Client: My starting design is a nanobody against large ribosomal subunit protein eL38. How does it sit on the target?

Target: MQGGMGTRPPRIEEIKDFLLTARRKDAKSVKIKKNKDNVKFKVRCSRYLYTLVITDKEKAEKLKQSLPPGIGGCGSPGSGGGGGR

Nanobody: QVQLVESGGGLVQAGGSLRLSCAASGRTSSTKEMGWFRQAPGKEREFVAAIMLLLDVPYYADSVKGRFTISRDNAKNTVYLQMNSLKPEDTAVYYCAAANDNWGGEDPSNWDYWGQGTQVTVSS

Computed backbone of the complex, before any changes:
């Protein structure tokens, strides 16, 4: 264990693991944040907040379109990404 | 229009294996997920397994997890359901389904196209 009470899981590194996590019965919402060099997807479940970091913009767009509309929230317009940037 | 044709059903003894195929044709470019449902006599159609085609991600009903594997052809127009360790309660008509605009999921109403079904019978 990483010293102390760290029951928090490590970051999700694979898209398939993130999608399976987002499909769990206890998954509540997904937030999407576009940064300069990557896109972060976060899924809130009952116990943990799981994060996937994707650097490939095309794969990130595919993942966004694969999420259920009701769970995907309003991450795209509010993620701080400018047009054409 | 998407057309789905299932094959590979039949009679098999308990503990045996069977592989179903579903070939999709028509305007398949909009199809986001393909999957399998099953319906036993007198029961409602229930989810079995599906695969998200864009990212190649499978997911399964709890009752079949570890026993069934969904996969697809490199051509992306055919999916397979490998069924191992079959039990009599797996006896049903198996339907292939496709979803174009929605997350398919376990609710049959989210699936836009359906095959005619193939009978799987597992004897003890």
């Amino acid at each position: 264990m990483q010293g102390g009470m760290g029951t928090r899981p490590p970051r999700i590194e694979e898209i398939k693991d993130f999608l399976l996590t987002a499909r769990r019965k206890d998954a509540k919402s997904v937030k999407i944040k576009k940064n300069k060099d990557n896109v972060k997807f976060k899924v809130r479940c009952s116990r943990y907040l799981y994060t996937l970091v994707i650097t490939d913009k095309e794969k990130a767009e595919k993942l966004k379109q694969s999420l259920p509309p009701g769970i995907g929230g309003c991450g795209s317009p509010g993620s701080g990404g400018g047009g054409g940037r | 229009q998407v057309q789905l044709v299932e094959s590979g059903g039949g009679l098999v003894q308990a503990g045996g294996s069977l592989r179903l195929s579903c070939a999709a044709s028509g305007r398949t470019s909009s199809t986001k997920e393909m999957g399998w449902f099953r319906q036993a006599p007198g029961k409602e159609r229930e989810f079995v397994a599906a695969i998200m085609l864009l990212l190649d991600v499978p997911y399964y009903a709890d009752s079949v997890k570890g026993r069934f594997t969904i996969s697809r052809d490199n051509a992306k127009n055919t999916v397979y359901l490998q069924m191992n360790s079959l039990k009599p309660e797996d006896t049903a008509v198996y339907y292939c389904a496709a979803a174009n605009d929605n997350w398919g999921g376990e609710d049959p109403s989210n699936w836009d196209y359906w095959g005619q079904g193939t009978q799987v019978t597992v004897s003890s």

Consultant: It has no reliable placement, so we can't yet assign it contacts. Every structure and outcome here is computed from predictions of the interface, not measured. Numbering runs sequentially along each chain, without an antibody scheme.

Client: What does M52S/Y59W do in the binder's CDR2?

Consultant: It comes out behind in the prediction. Methionine shrinks to a polar serine and tyrosine becomes a bulkier tryptophan, but neither design docks convincingly, so contacts can't explain the result.

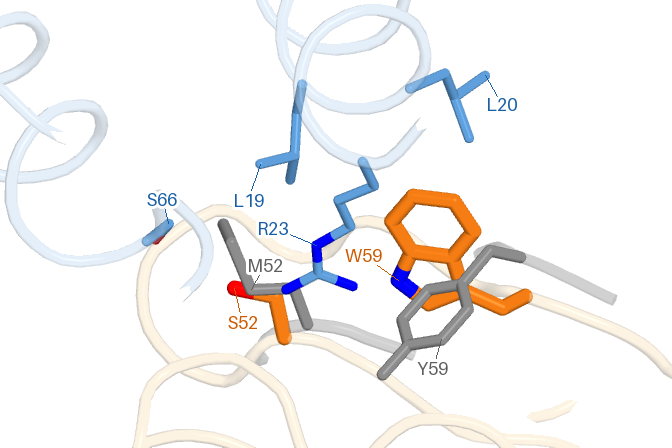
M52S/Y59W near target L19, L20, R23 and S66, with old side chains gray, new ones orange and target residues blue. Each close-up shows one of several predicted models, with close polar atoms joined by dashes; only those that persist from model to model count as bonds in the text.

Client: How about L54D/L55N/W103E, across CDR2 and CDR3?

Consultant: That is computed to be unfavorable. Three hydrophobic side chains become polar or charged, which may remove useful packing surface, though the placement remains uncertain.

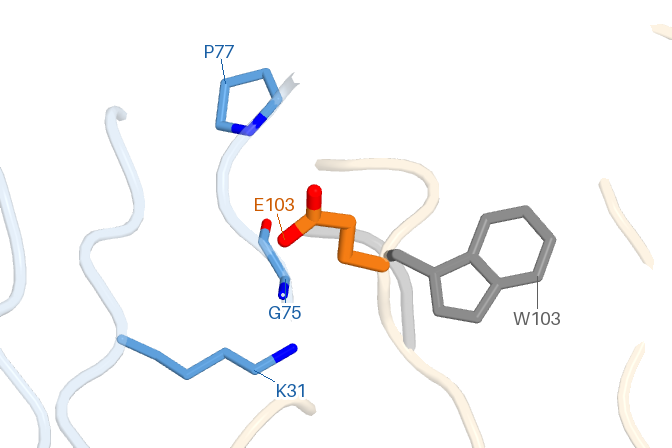
W103E with target K31, G75 and P77, the old binder overlaid on the new pose.

Client: And Y59L alone?

Consultant: The prediction is essentially unchanged. Trading the aromatic ring and hydroxyl for leucine leaves the binder unsettled, and the starting design remains the baseline.

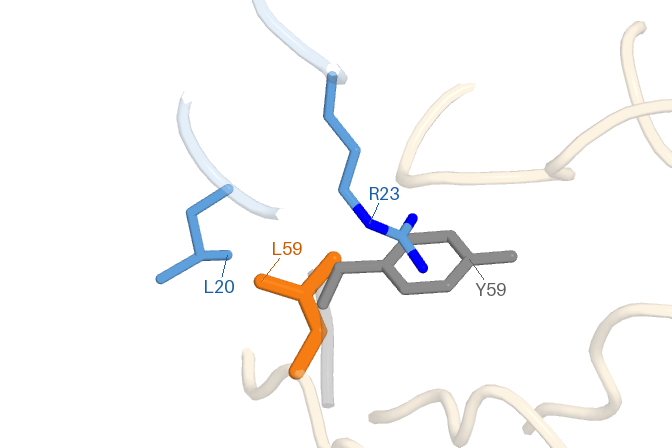
Y59L beside target L20 and R23.

Client: What about M52F/P58T in CDR2?

Consultant: This variant is predicted to improve binding and becomes the baseline. A defined pose emerges, with F52 against target L19 and T58 making a backbone hydrogen bond to target K16, both on a helix. Phenylalanine offers leucine a broad hydrophobic face, while replacing proline frees the backbone and restores its amide hydrogen. Either substitution could be responsible.

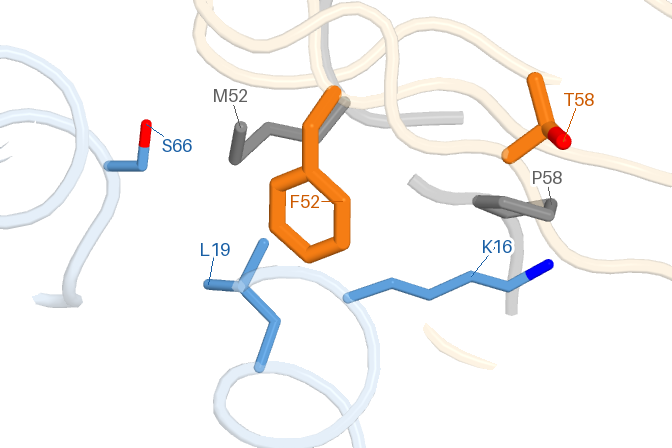
M52F/P58T with target K16, L19 and S66.

Client: What happens with G105E in CDR3?

Consultant: It comes out far behind in the prediction. G105 only grazes target R23, and with glutamate the pose becomes unreliable. An acid near arginine sounds attractive, but the loop may need glycine's small size or flexibility.

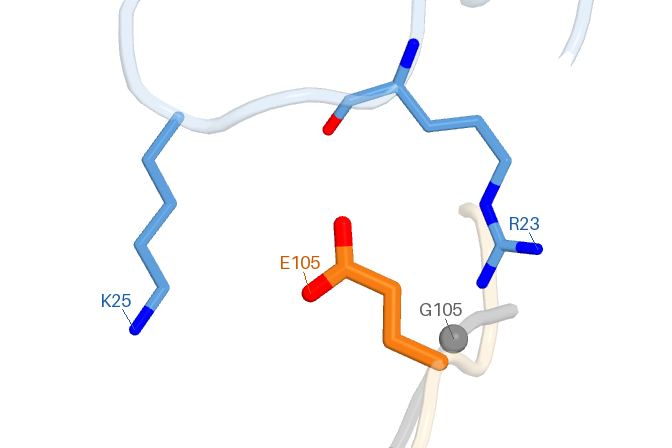
G105E near target R23 and K25.

Client: And L54I/T58L/Y59H, all in CDR2?

Consultant: Together they are predicted to impair binding. In the baseline, L54 rests on target K62, T58 bonds to target K16, and Y59 lies against target L20 and R23, hydrogen bonding to the arginine. The variant has no dependable pose. Histidine's shorter reach or isoleucine's different branching could matter, but the effects can't be separated.

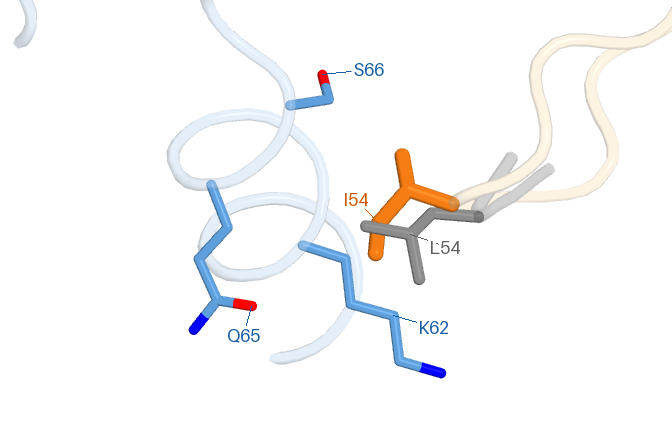
L54I with target K62, Q65 and S66.

Client: What does W103R do in CDR3?

Consultant: It comes out ahead in the prediction and is carried forward. W103 lay against target L19, A22, R23, L67 and P68, whereas R103 rests on target P69, in a loop. Binder D101 also reaches that proline, and binder N102 gains hydrogen bonds through its backbone to target R23 and to the backbone of target Q65. Binder Y59 stops packing against R23. Removing the bulky ring may let CDR3 settle into better polar contacts.

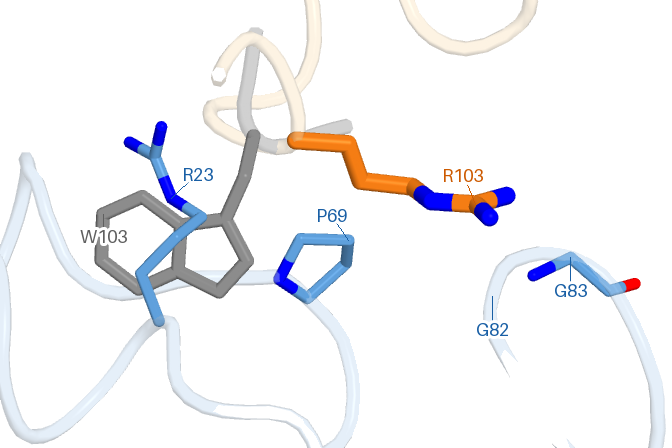
W103R with target R23, P69, G82 and G83, the old binder overlaid on the new pose.

Client: How does W111Y fare, further along CDR3?

Consultant: The substitution is computed to be unfavorable. Neither side chain touches the target consistently, yet binder Y59 loses its hydrogen bond to target R23. Tryptophan may support the loops from behind the interface.

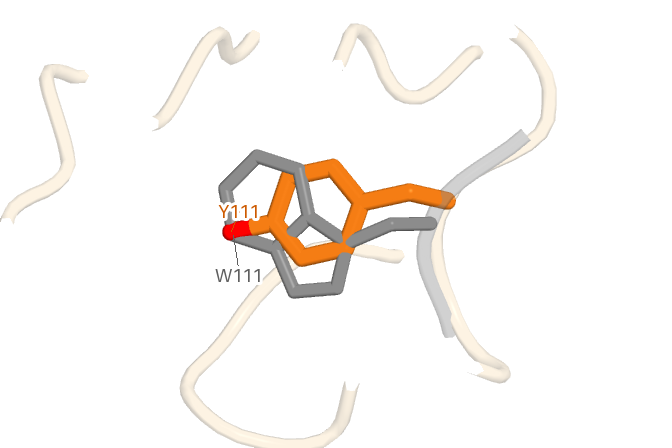
W111Y, with no target residue close enough to draw.

Client: What about L54Y/V57K/G104Q?

Consultant: This is predicted to impair binding severely, and the pose is no longer trustworthy. In the baseline's CDR2, L54 sits on target K62 and Q65, and V57 on target K16 and L19. In CDR3, G104 brushes target R23. All three positions grow, and the new lysine could be repelled by K16, so crowding and charge are both plausible causes.

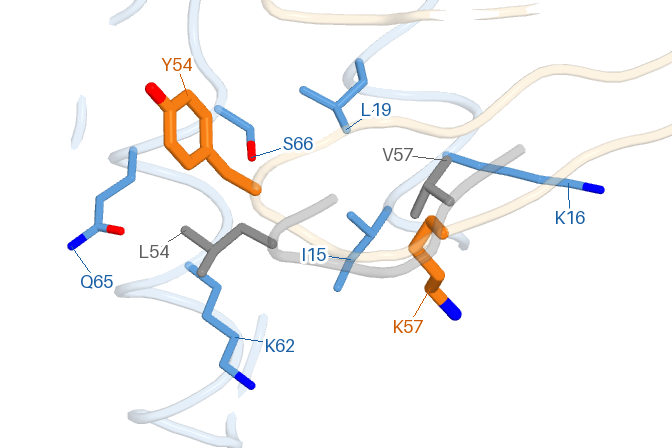
L54Y/V57K with target I15, K16, L19, K62, Q65 and S66.

Client: And D56G in CDR2?

Consultant: It is computed to be neutral, so the baseline keeps aspartate. Neither residue makes a lasting target contact, which suggests this charge contributes little.

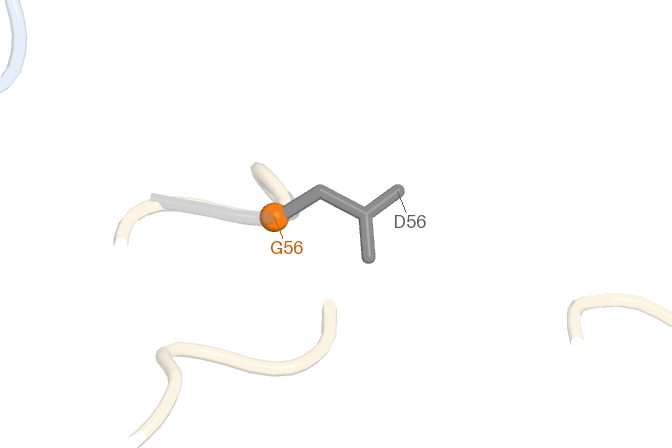
D56G, with no target residue in drawing range.

Client: What of N102F/G105Y in CDR3?

Consultant: The pair falls far behind in the prediction, with no credible placement. N102 had been hydrogen bonding to target R23 and the backbone of target Q65 and L67, while nestling against target S66 and L67. Phenylalanine has no side-chain donor or acceptor to offer there. Tyrosine also replaces the glycine skimming R23, where glutamate already fared badly, so either change might suffice.

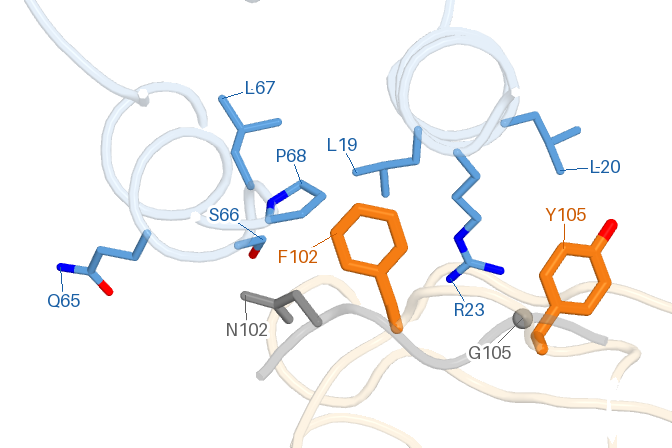
N102F/G105Y with target L19, L20, R23 and Q65 through P68.

Client: How about L53V/A99D/D112N?

Consultant: That combination is computed to be favorable and becomes the baseline. Position 53 in CDR2 and position 112 in CDR3 have no stable target contact before or after. D99, in CDR3, now lightly touches target R23, which alanine didn't. Binder F52 gains contact with target S66, while binder D101 leaves target P69. An acid near the arginine may help, but no substitution can take sole credit.

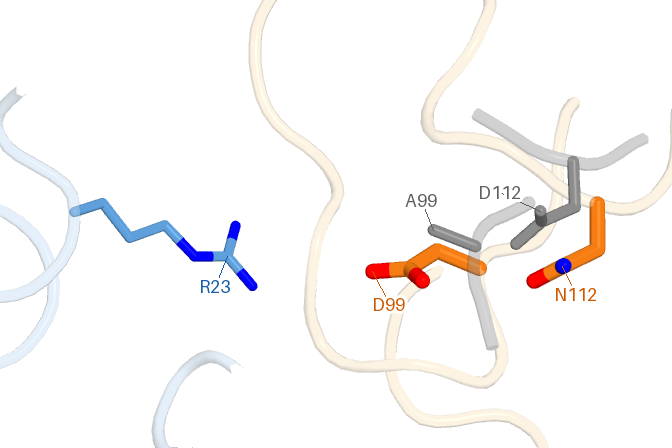
A99D/D112N with target R23.

Client: What does L55W do in CDR2?

Consultant: It is predicted to impair binding. Tryptophan keeps leucine's contacts with target I15, K62 and L63, adds target L19 and hydrogen bonds to target S66. Binder V57, Y59 and N102 also gain packing, on target L20, R23 and P68 respectively. However, binder F52 loses target S66, L54 loses target Q65, and R103 loses target P69. The large ring may shift the binder into a poorer overall fit despite the added contacts.

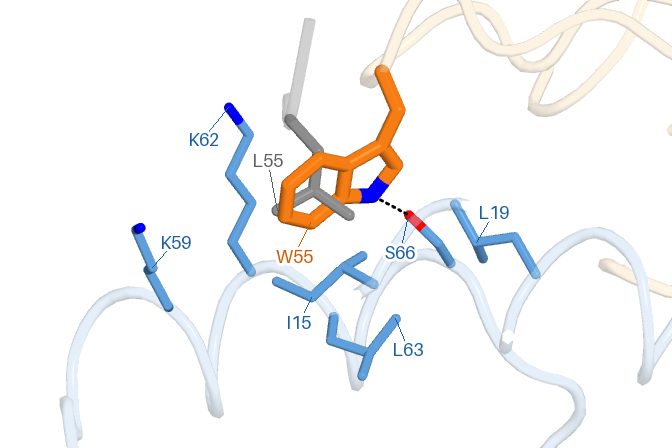
L55W among target I15, L19, K59, K62, L63 and S66.

Client: And T58K/N100D?

Consultant: They come out level in the prediction and aren't adopted. The backbone hydrogen bond from position 58 to target K16 gives way to a glancing contact, while CDR3 position 100 makes no regular contact either way. That bond may be dispensable.

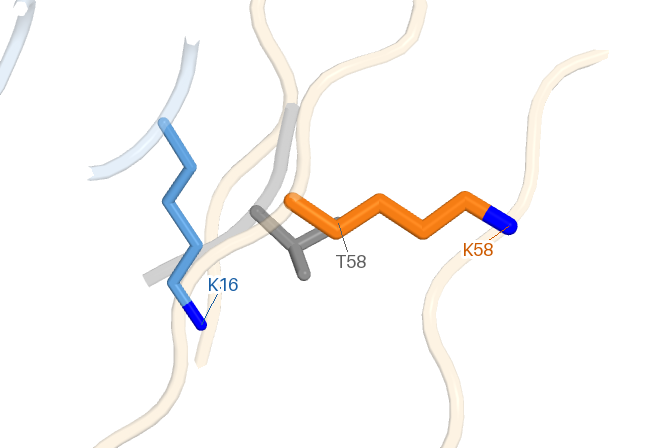
T58K beside target K16.

Client: What about N100D/E106G in CDR3?

Consultant: Predicted binding hardly moves, so the baseline stands. Neither position engages the target consistently, before or after, which may be why relocating a negative charge matters little.

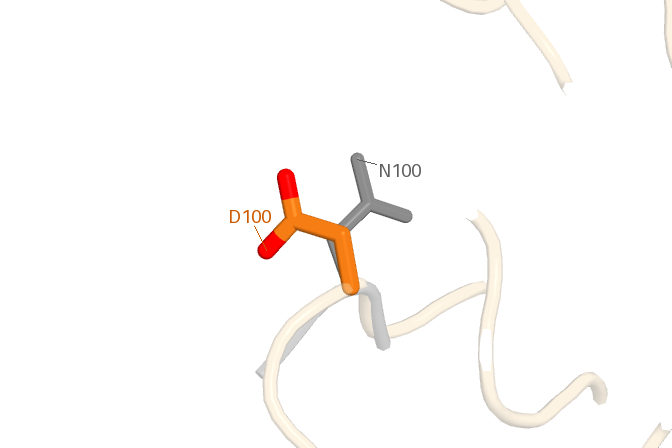
N100D, with no target residue near enough to show.

Client: And L55F/V57T in CDR2?

Consultant: The result is computed to be about even, and the baseline stays. F55 retains target I15, K62 and L63 and adds target L19, while the more polar T57 keeps target K16 but gives up L19. Binder F52 trades target S66 for K16. Phenylalanine may make up for the hydrophobic contact that threonine loses.

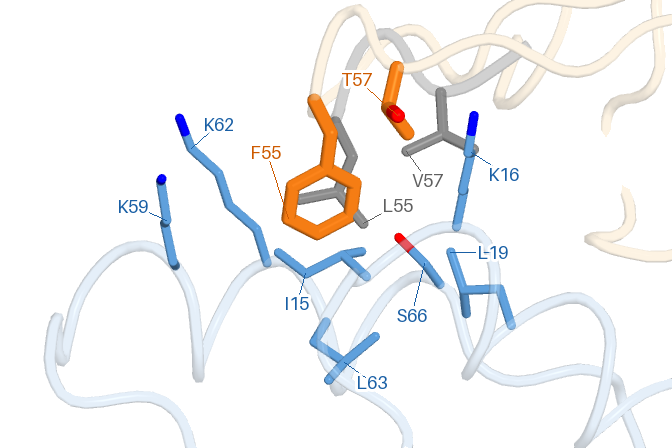
L55F/V57T with target I15, K16, L19, K59, K62, L63 and S66.

Client: Which design is best overall?

Consultant: The one carrying M52F/L53V/P58T/A99D/W103R/D112N. It comes out far ahead of the start in the prediction, though its interface is only moderately certain.

Its sequence: QVQLVESGGGLVQAGGSLRLSCAASGRTSSTKEMGWFRQAPGKEREFVAAIFVLLDVTYYADSVKGRFTISRDNAKNTVYLQMNSLKPEDTAVYYCAADNDNRGGEDPSNWNYWGQGTQVTVSS

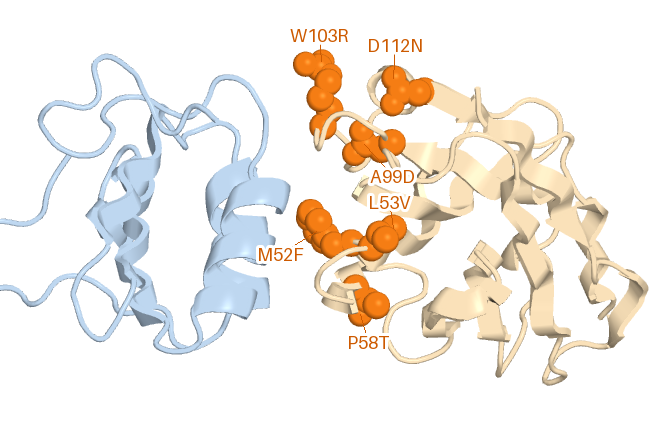
The final complex, with the target pale blue, the binder pale orange and side chains that differ from the start as orange spheres.

Client: So what does this target want from a binder?

Consultant: The predictions favor a hydrophobic CDR2 against the target's helices. That means an aromatic F52 on target L19, R23 and S66, with moderately sized L54, L55 and V57 covering target I15, K16, L19, K62, L63 and Q65. Threonine suits binder position 58, though lysine appears tolerated.

Target R23 is the polar hub. It forms a salt bridge with E33 in the binder's CDR1 and hydrogen bonds with binder N102 and Y59, whose ring also covers target L20. The small, polar N102 reaches the target backbone at Q65 and L67 as well, and arginine is preferred over tryptophan at binder position 103, beside target P69.

On the binder, the predictions argue against replacing G105 with a large residue, putting tryptophan at 55, or swapping W111 for tyrosine. Less certainly, since these changes came with others, they discourage an aromatic at 102, lysine at 57 and extra bulk at 54 or 104.